User: The target is a MarR family transcriptional regulator from Streptomyces, and the starting design is a 90-residue minibinder.

Target: MTERRLWSYKEIADHIRVQPDTVRSYRKHGLLPPPDAVEDGRPLWYVESITEWVARRPGRHRRHRDGHRRTPGGENG

Starting design: SEEEMERVLNLGEMFIDMGKQLLRKTPGDDSEDTRKAIRFMIRELKNAKSILLEVIASLKAAGLENSEMAKEARDLVARIDAVVARLEAR

Backbone model:
Amino acid sequence: MTERRLWSYKEIADHIRVQPDTVRSYRKHGLLPPPDAVEDGRPLWYVESITEWVARRPGRHRRHRDGHRRTPGGENG
Amino acid sequence: SEEEMERVLNLGEMFIDMGKQLLRKTPGDDSEDTRKAIRFMIRELKNAKSILLEVIASLKAAGLENSEMAKEARDLVARIDAVVARLEAR
Repeated sequence: MTERRLWSYKEIADHIRVQPDTVRSYRKHGLLPPPDAVEDGRPLWYVESITEWVARRPGRHRRHRDGHRRTPGGENG
Repeated sequence: SEEEMERVLNLGEMFIDMGKQLLRKTPGDDSEDTRKAIRFMIRELKNAKSILLEVIASLKAAGLENSEMAKEARDLVARIDAVVARLEAR
């Protein structure tokens, strides 16, 4: 049973260890990803949108992987 | 823990990128809203640097001063210093 959770400024602020007013300021300057939803004028983001934005993972690990690496050997296919 | 240290590195990188974006998006903008955003960014970058220095010290005490994580943390500190200098020049 998996519903995608949505975060407001408060949850984002807790996740990156700042105050909600700081997150609002950052959004005002275009520093956050675009919201995934707006409810009653309140912007909301999927948790995954924020965690990926923090991790800066465009499909690669920071670790040592440079290029390909995993075992999709059988491929998931 | 190693997971906590990796999270600290990710946050440091995020704040570096956000600081650079703020500079790019606000050329010549001396508005109070922008000055506030710059002050917040400097504070958060300095906080991230302080935590990274703690990570570096912990790794050194554990004999891991030459580990990949220690090298990455030191690189982030240098990059934070550069972005903070640019923000402070505003």

How does the design sit on the target?

Model: Every structure and outcome here comes from computational prediction and is untested by experiment.

Two binder helices form most of the interface. Helix 1 lays Leu11, Met14, Phe15 and Met18 on a hydrophobic patch made of target Ile16, Val18, Tyr26, Leu31, Trp53 and Val54. Helix 2 follows the more polar stretch from target Asp21 to His29, while helix 3 adds a salt bridge from Glu72 to target Arg62.

User: What does M14L do?

Model: Predicted affinity rises sharply, and this mutant becomes the running best. Like methionine, the leucine on helix 1 rests against target Ile16, Trp53 and Val54. Binder Leu11 also gains contact with target Arg17, and binder Lys25 hydrogen-bonds to the backbone of target Gly30. Being branched and less flexible, leucine may fill the same hydrophobic site with less loss of freedom.

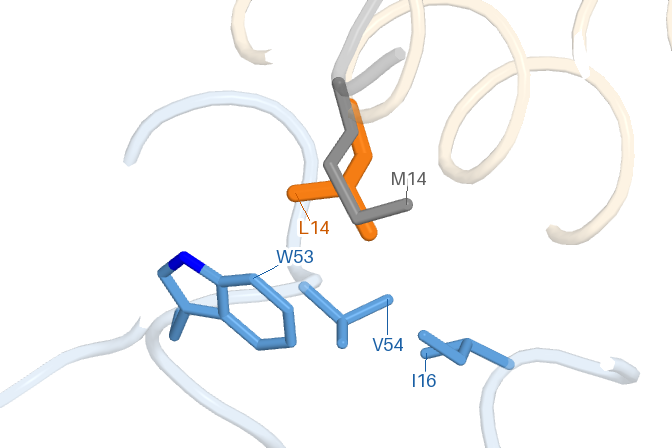
M14L beside target Ile16, Trp53 and Val54, with the old side chain gray, the new one orange and target residues blue. Here and below, any dashes link polar atoms that lie close in one sampled model; the text goes by what most predictions agree on, which may be fewer bonds.

User: What about Q21I with D75T?

Model: The pair ranks lower than the running best and is dropped. Binder position 21, on helix 1, touches target Leu31 with either side chain, and position 75, on helix 3, has no lasting contact either way. Binder Lys25 loses its hydrogen bond, while binder Asn10 gains one to target Arg57. These shifts don't explain the decline or single out either mutation.

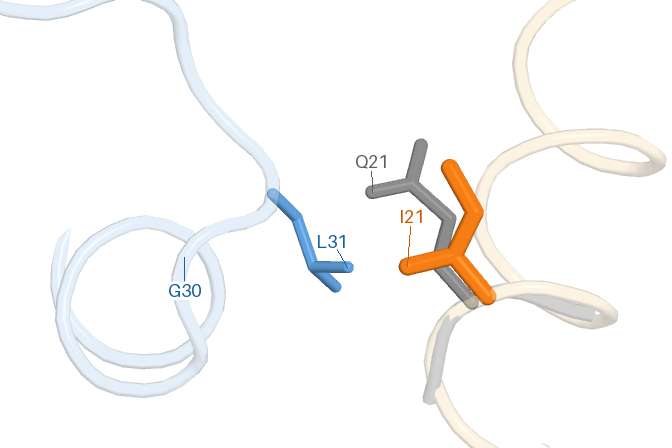
Q21I with target Gly30 and Leu31.

User: And R7N together with E44L?

Model: This is a far poorer predicted binder, with no reliable placement on the target. In the running best, Arg7 on helix 1 hydrogen-bonds to the backbone of target His15, though it lies near the like-charged target Arg17. Glu44 on helix 2 leans on target Val18. This mutant alone cannot show which replacement does the harm.

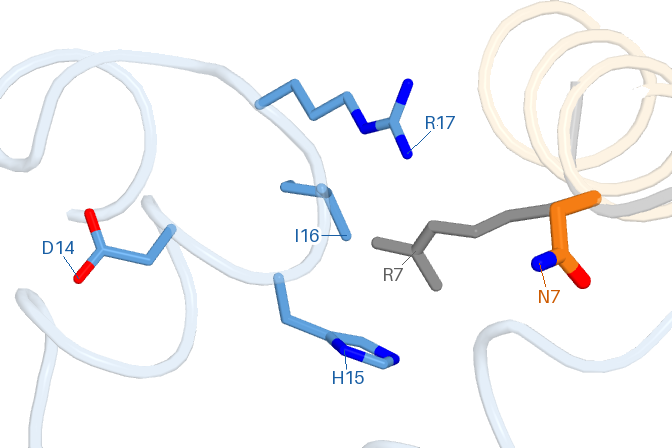
R7N, laid onto the earlier design's pose, with target His15, Ile16 and Arg17.

User: What does E44L do by itself?

Model: It is expected to reduce affinity greatly, again leaving no dependable pose. E44L is thus enough for a large loss, and the effect of R7N remains unknown. Leucine might seem a natural partner for target Val18, but the surroundings include target Arg17, Thr22 and Tyr26, which may suit a carboxylate better.

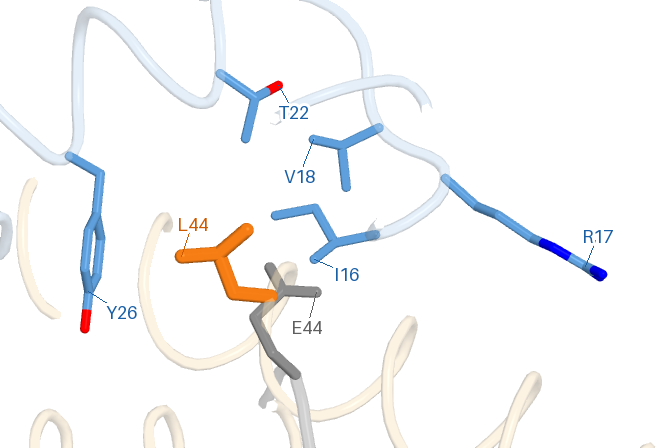
E44L among target Arg17, Val18, Thr22 and Tyr26.

User: How do E13Q and F40K fare together?

Model: They are predicted to boost binding, and both join M14L in the running best. On helix 2, Lys40 keeps phenylalanine's contacts with target Thr22 and Ser25 and adds a salt bridge to target Asp21, which binder Lys36 gives up. On helix 1, Gln13 still touches target Arg57 and now reaches Gly59 and Arg60. Lysine plausibly suits its site by pairing a packing stem with a charged tip, but the credit cannot be divided.

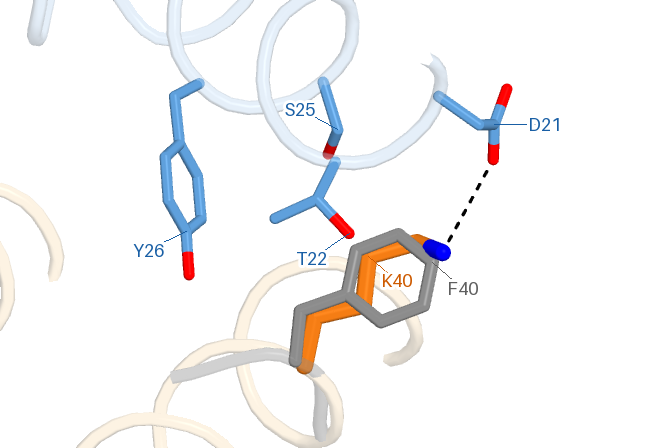
F40K with target Asp21, Thr22, Ser25 and Tyr26.

User: What happens with L11W?

Model: Predicted affinity falls steeply. Leu11 on helix 1 nestles against target Ile16 and Arg17, whereas the mutant cannot be placed with confidence. The indole ring is probably too bulky for that space.

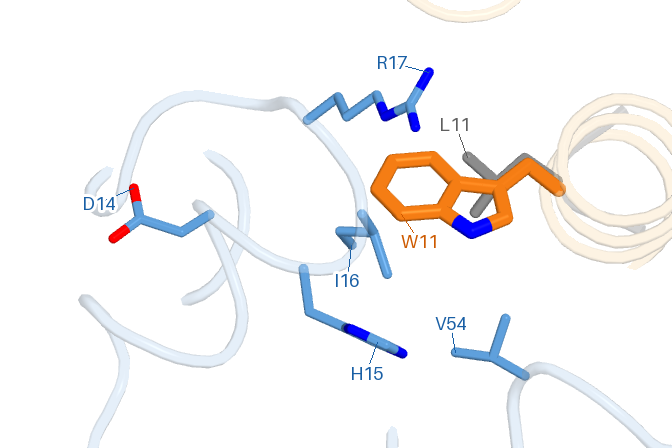
L11W, superimposed on the earlier design's pose, with target His15, Ile16, Arg17 and Val54.

User: And E44Q?

Model: It ranks lower than the running best. Binder Gln44 keeps the contact with target Val18 and even adds a hydrogen bond to the backbone of target Arg17. Since glutamine has nearly glutamate's shape, the missing negative charge is the likely cause.

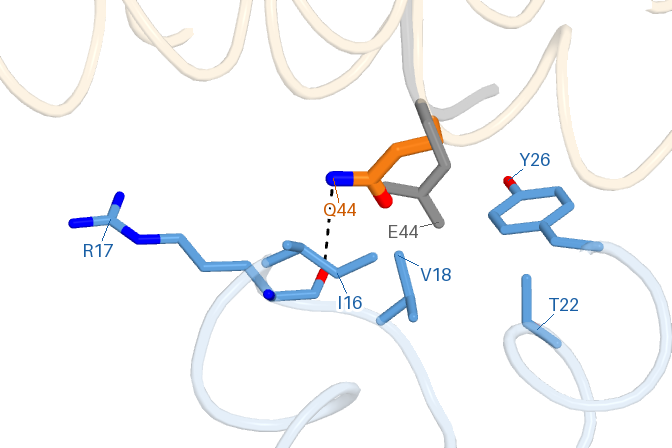
E44Q with target Arg17, Val18, Thr22 and Tyr26.

User: How does L9W compare?

Model: It is predicted to diminish binding. Leu9 on helix 1 lies against target Arg60, but tryptophan finds no steady partner. Binder Gln13 loses touch with that arginine too, and binder Glu72 loses its salt bridge to it. Leucine may help hold the arginine within their reach.

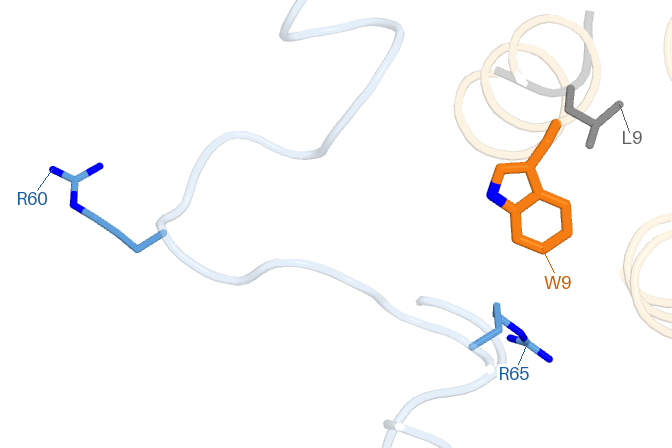
L9W with target Arg60 and Arg65.

User: What about reversing a charge with K25E?

Model: Predicted affinity is about the same, so the running best stands. Lys25 on helix 1 touches target Gly30, while glutamate makes no lasting contact. Binder Gln21 picks up target Gly30 and Leu31, which may compensate.

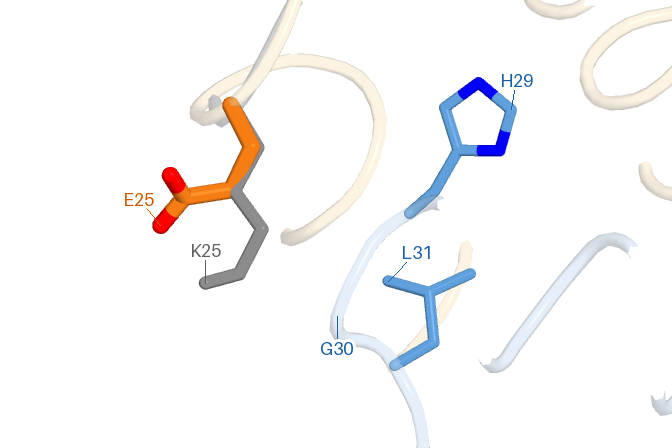
K25E with target His29, Gly30 and Leu31.

User: What do M41Q and E44A do together?

Model: The mutant ranks far lower, and its pose is uncertain. In the running best, these helix 2 positions meet target Tyr26 through Met41 and target Val18 through Glu44. Losing the carboxylate fits the earlier declines, though making position 41 polar could also contribute.

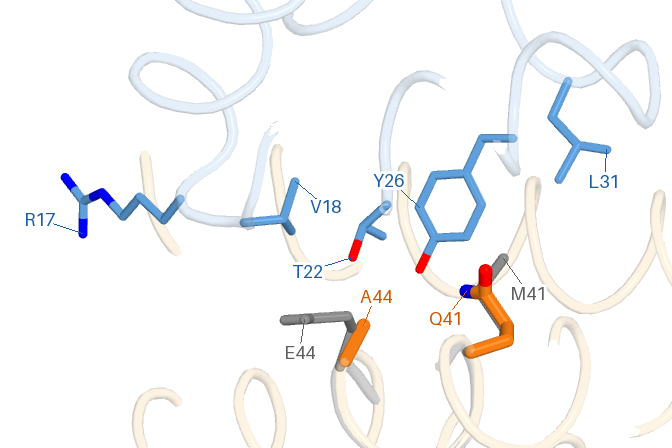
M41Q and E44A, laid onto the earlier design's pose, with target Val18, Thr22, Tyr26 and Leu31.

User: And E44T?

Model: This is a much poorer predicted binder. No trustworthy pose shows what becomes of the contact with target Val18. Threonine is polar but uncharged, and its branching close to the backbone suits helices poorly, so both charge and shape may count against it.

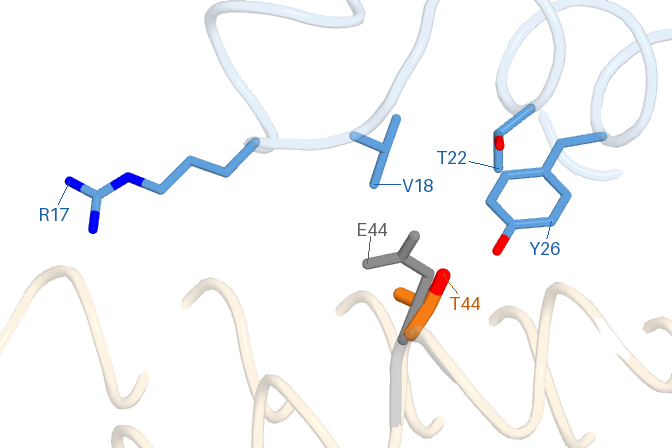
E44T, superimposed on the earlier design's pose, with target Arg17, Val18, Thr22 and Tyr26.

User: And E44D?

Model: Predicted affinity rises, and E44D enters the running best. Binder Asp44 still touches target Val18 and now hydrogen-bonds to target Tyr26. That tyrosine also bonds to the binder backbone at Lys40 and Met41, and binder Arg43 bonds to target Thr22. Keeping the charge on a side chain one carbon shorter seems to let helix 2 settle into a polar network.

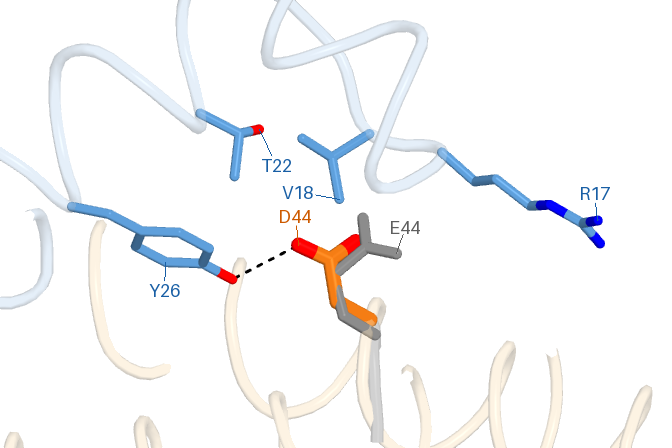
E44D with target Arg17, Val18, Thr22 and Tyr26.

User: What happens with M18R plus E72D?

Model: Together they are expected to reduce affinity severely, and no clear pose emerges. Met18 on helix 1 sits among target Tyr26, Leu31 and Trp53, where burying arginine's charge would probably be costly. Shortening Glu72 on helix 3 could also break its salt bridge with target Arg60, so neither mutation takes sole blame.

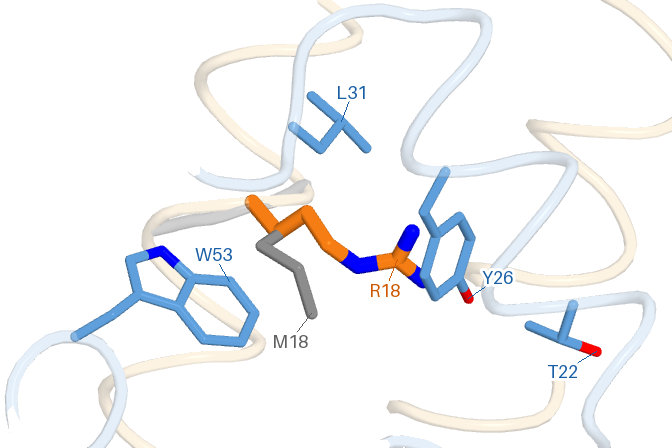
M18R, laid onto the earlier design's pose, with target Tyr26, Leu31 and Trp53.

User: How does K25I fare?

Model: It ranks about level with the running best and is not kept. Binder Lys25 now rests on target Leu31, whereas isoleucine only grazes target His29 and Leu31. Binder Asp75 gains a salt bridge to target Arg63, perhaps offset by binder Arg79 nearing the same positive charge.

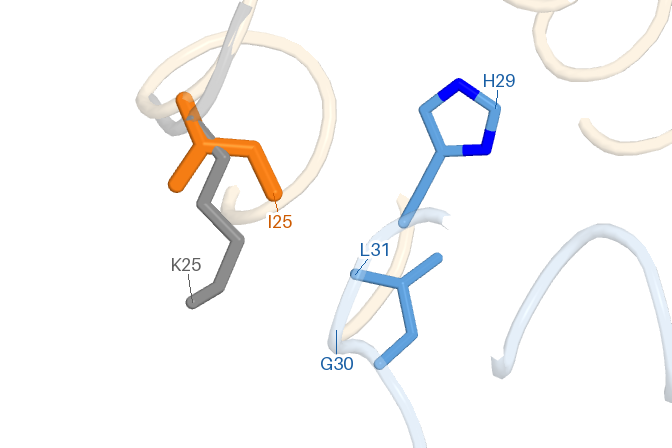
K25I with target His29, Gly30 and Leu31.

User: What does N10E do?

Model: Predicted binding hardly changes, so Asn10 stays. This helix 1 position trades a hydrogen bond to the backbone of target Val54 for packing against target Val54 and Ala55. Hydrogen bonds from binder Glu6 to target Arg60 and from binder Arg43 to target Thr22 also disappear, suggesting that neither is essential.

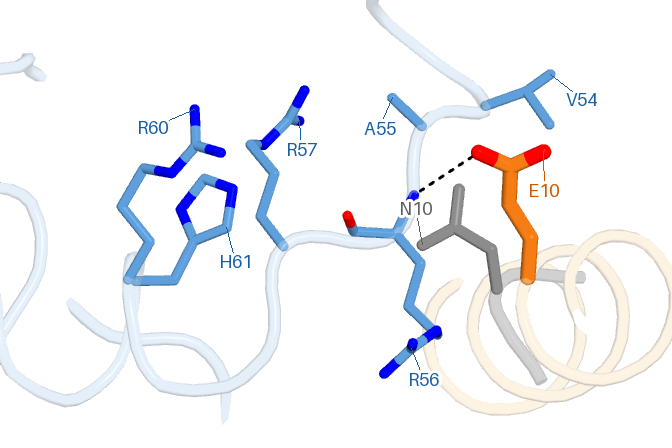
N10E with target Val54, Ala55, Arg57 and Arg60.

User: What about M41L?

Model: It is a comparable predicted binder, and the running best is unchanged. Leucine preserves both the packing and the backbone hydrogen bond with target Tyr26, although some contacts elsewhere lapse, including those of binder Asn10 and Leu14 with target Val54. Either hydrophobic side chain appears able to cover the ring.

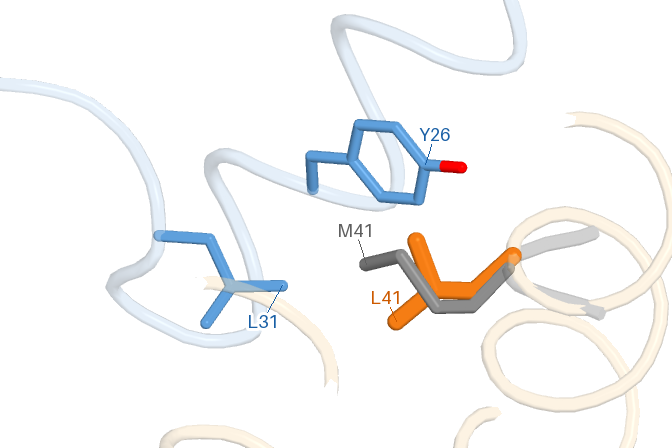
M41L with target Tyr26 and Leu31.

User: How does N10D compare?

Model: Predicted affinity holds roughly steady, and the mutation is not carried forward. Aspartate cannot donate asparagine's hydrogen bond to the backbone of target Val54, but it forms a salt bridge with target Arg60, apparently an even exchange.

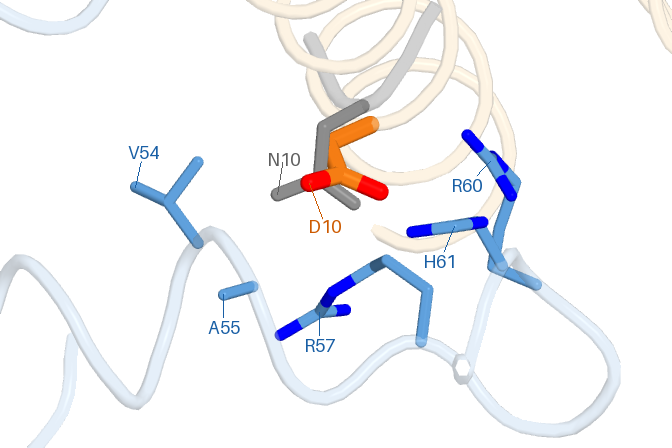
N10D with target Val54, Arg57 and Arg60.

User: And K25A?

Model: The mutant ranks about the same, so lysine stays. Alanine gives up target Leu31 and just brushes target His29, while binder Gln21 again engages target Gly30 and Leu31. With glutamate and isoleucine also tolerated, this side chain seems to contribute little.

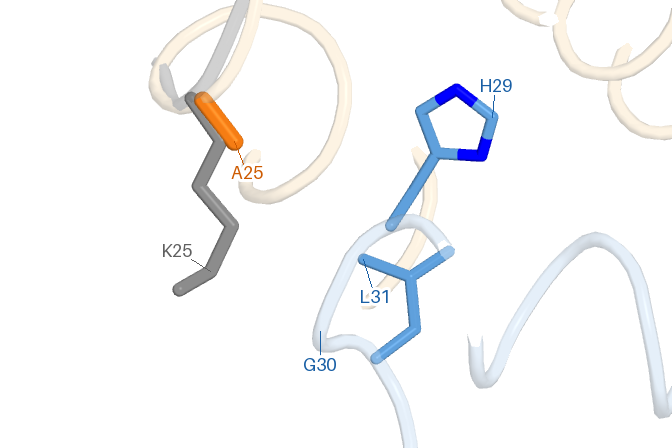
K25A with target His29, Gly30 and Leu31.

User: Which design is best overall?

Model: The one carrying E13Q, M14L, F40K and E44D. It is a far better predicted binder than the start, and its interface is modelled with confidence.

Its sequence: SEEEMERVLNLGQLFIDMGKQLLRKTPGDDSEDTRKAIRKMIRDLKNAKSILLEVIASLKAAGLENSEMAKEARDLVARIDAVVARLEAR

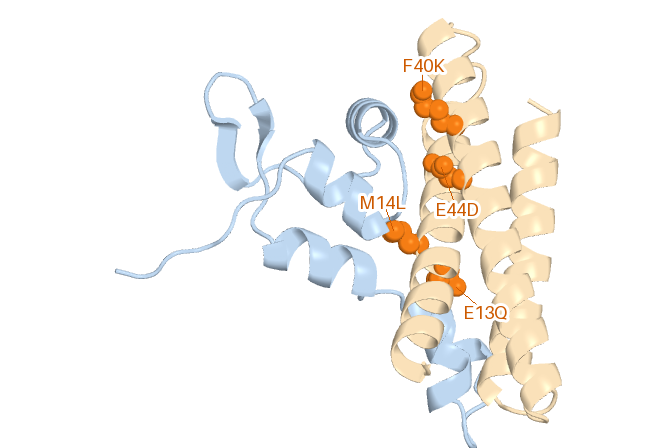
The whole final complex, with the target pale blue, the binder pale orange and the side chains that differ from the start as orange spheres.

User: What does this target want from a binder?

Model: On helix 1, the predictions favor medium-sized hydrophobic side chains: Leu11 against target Ile16, Leu14 against target Ile16, Trp53 and Val54, and Met18 among target Tyr26, Leu31 and Trp53. Beside them, binder Leu9, Gln13 and Glu72 gather around target Arg60.

On helix 2, they favor a negative charge at position 44, preferably aspartate bonded to target Tyr26, and methionine or leucine at 41. Binder Lys40 pairs with target Asp21, though its predicted benefit is seen only together with Gln13. Binder positions 10 and 25 tolerate every replacement tried.

The predictions argue against tryptophan at binder position 9 or 11, uncharged residues at 44 and, less certainly, a charge at 18. An added hydrogen bond or salt bridge does not by itself mean higher predicted affinity.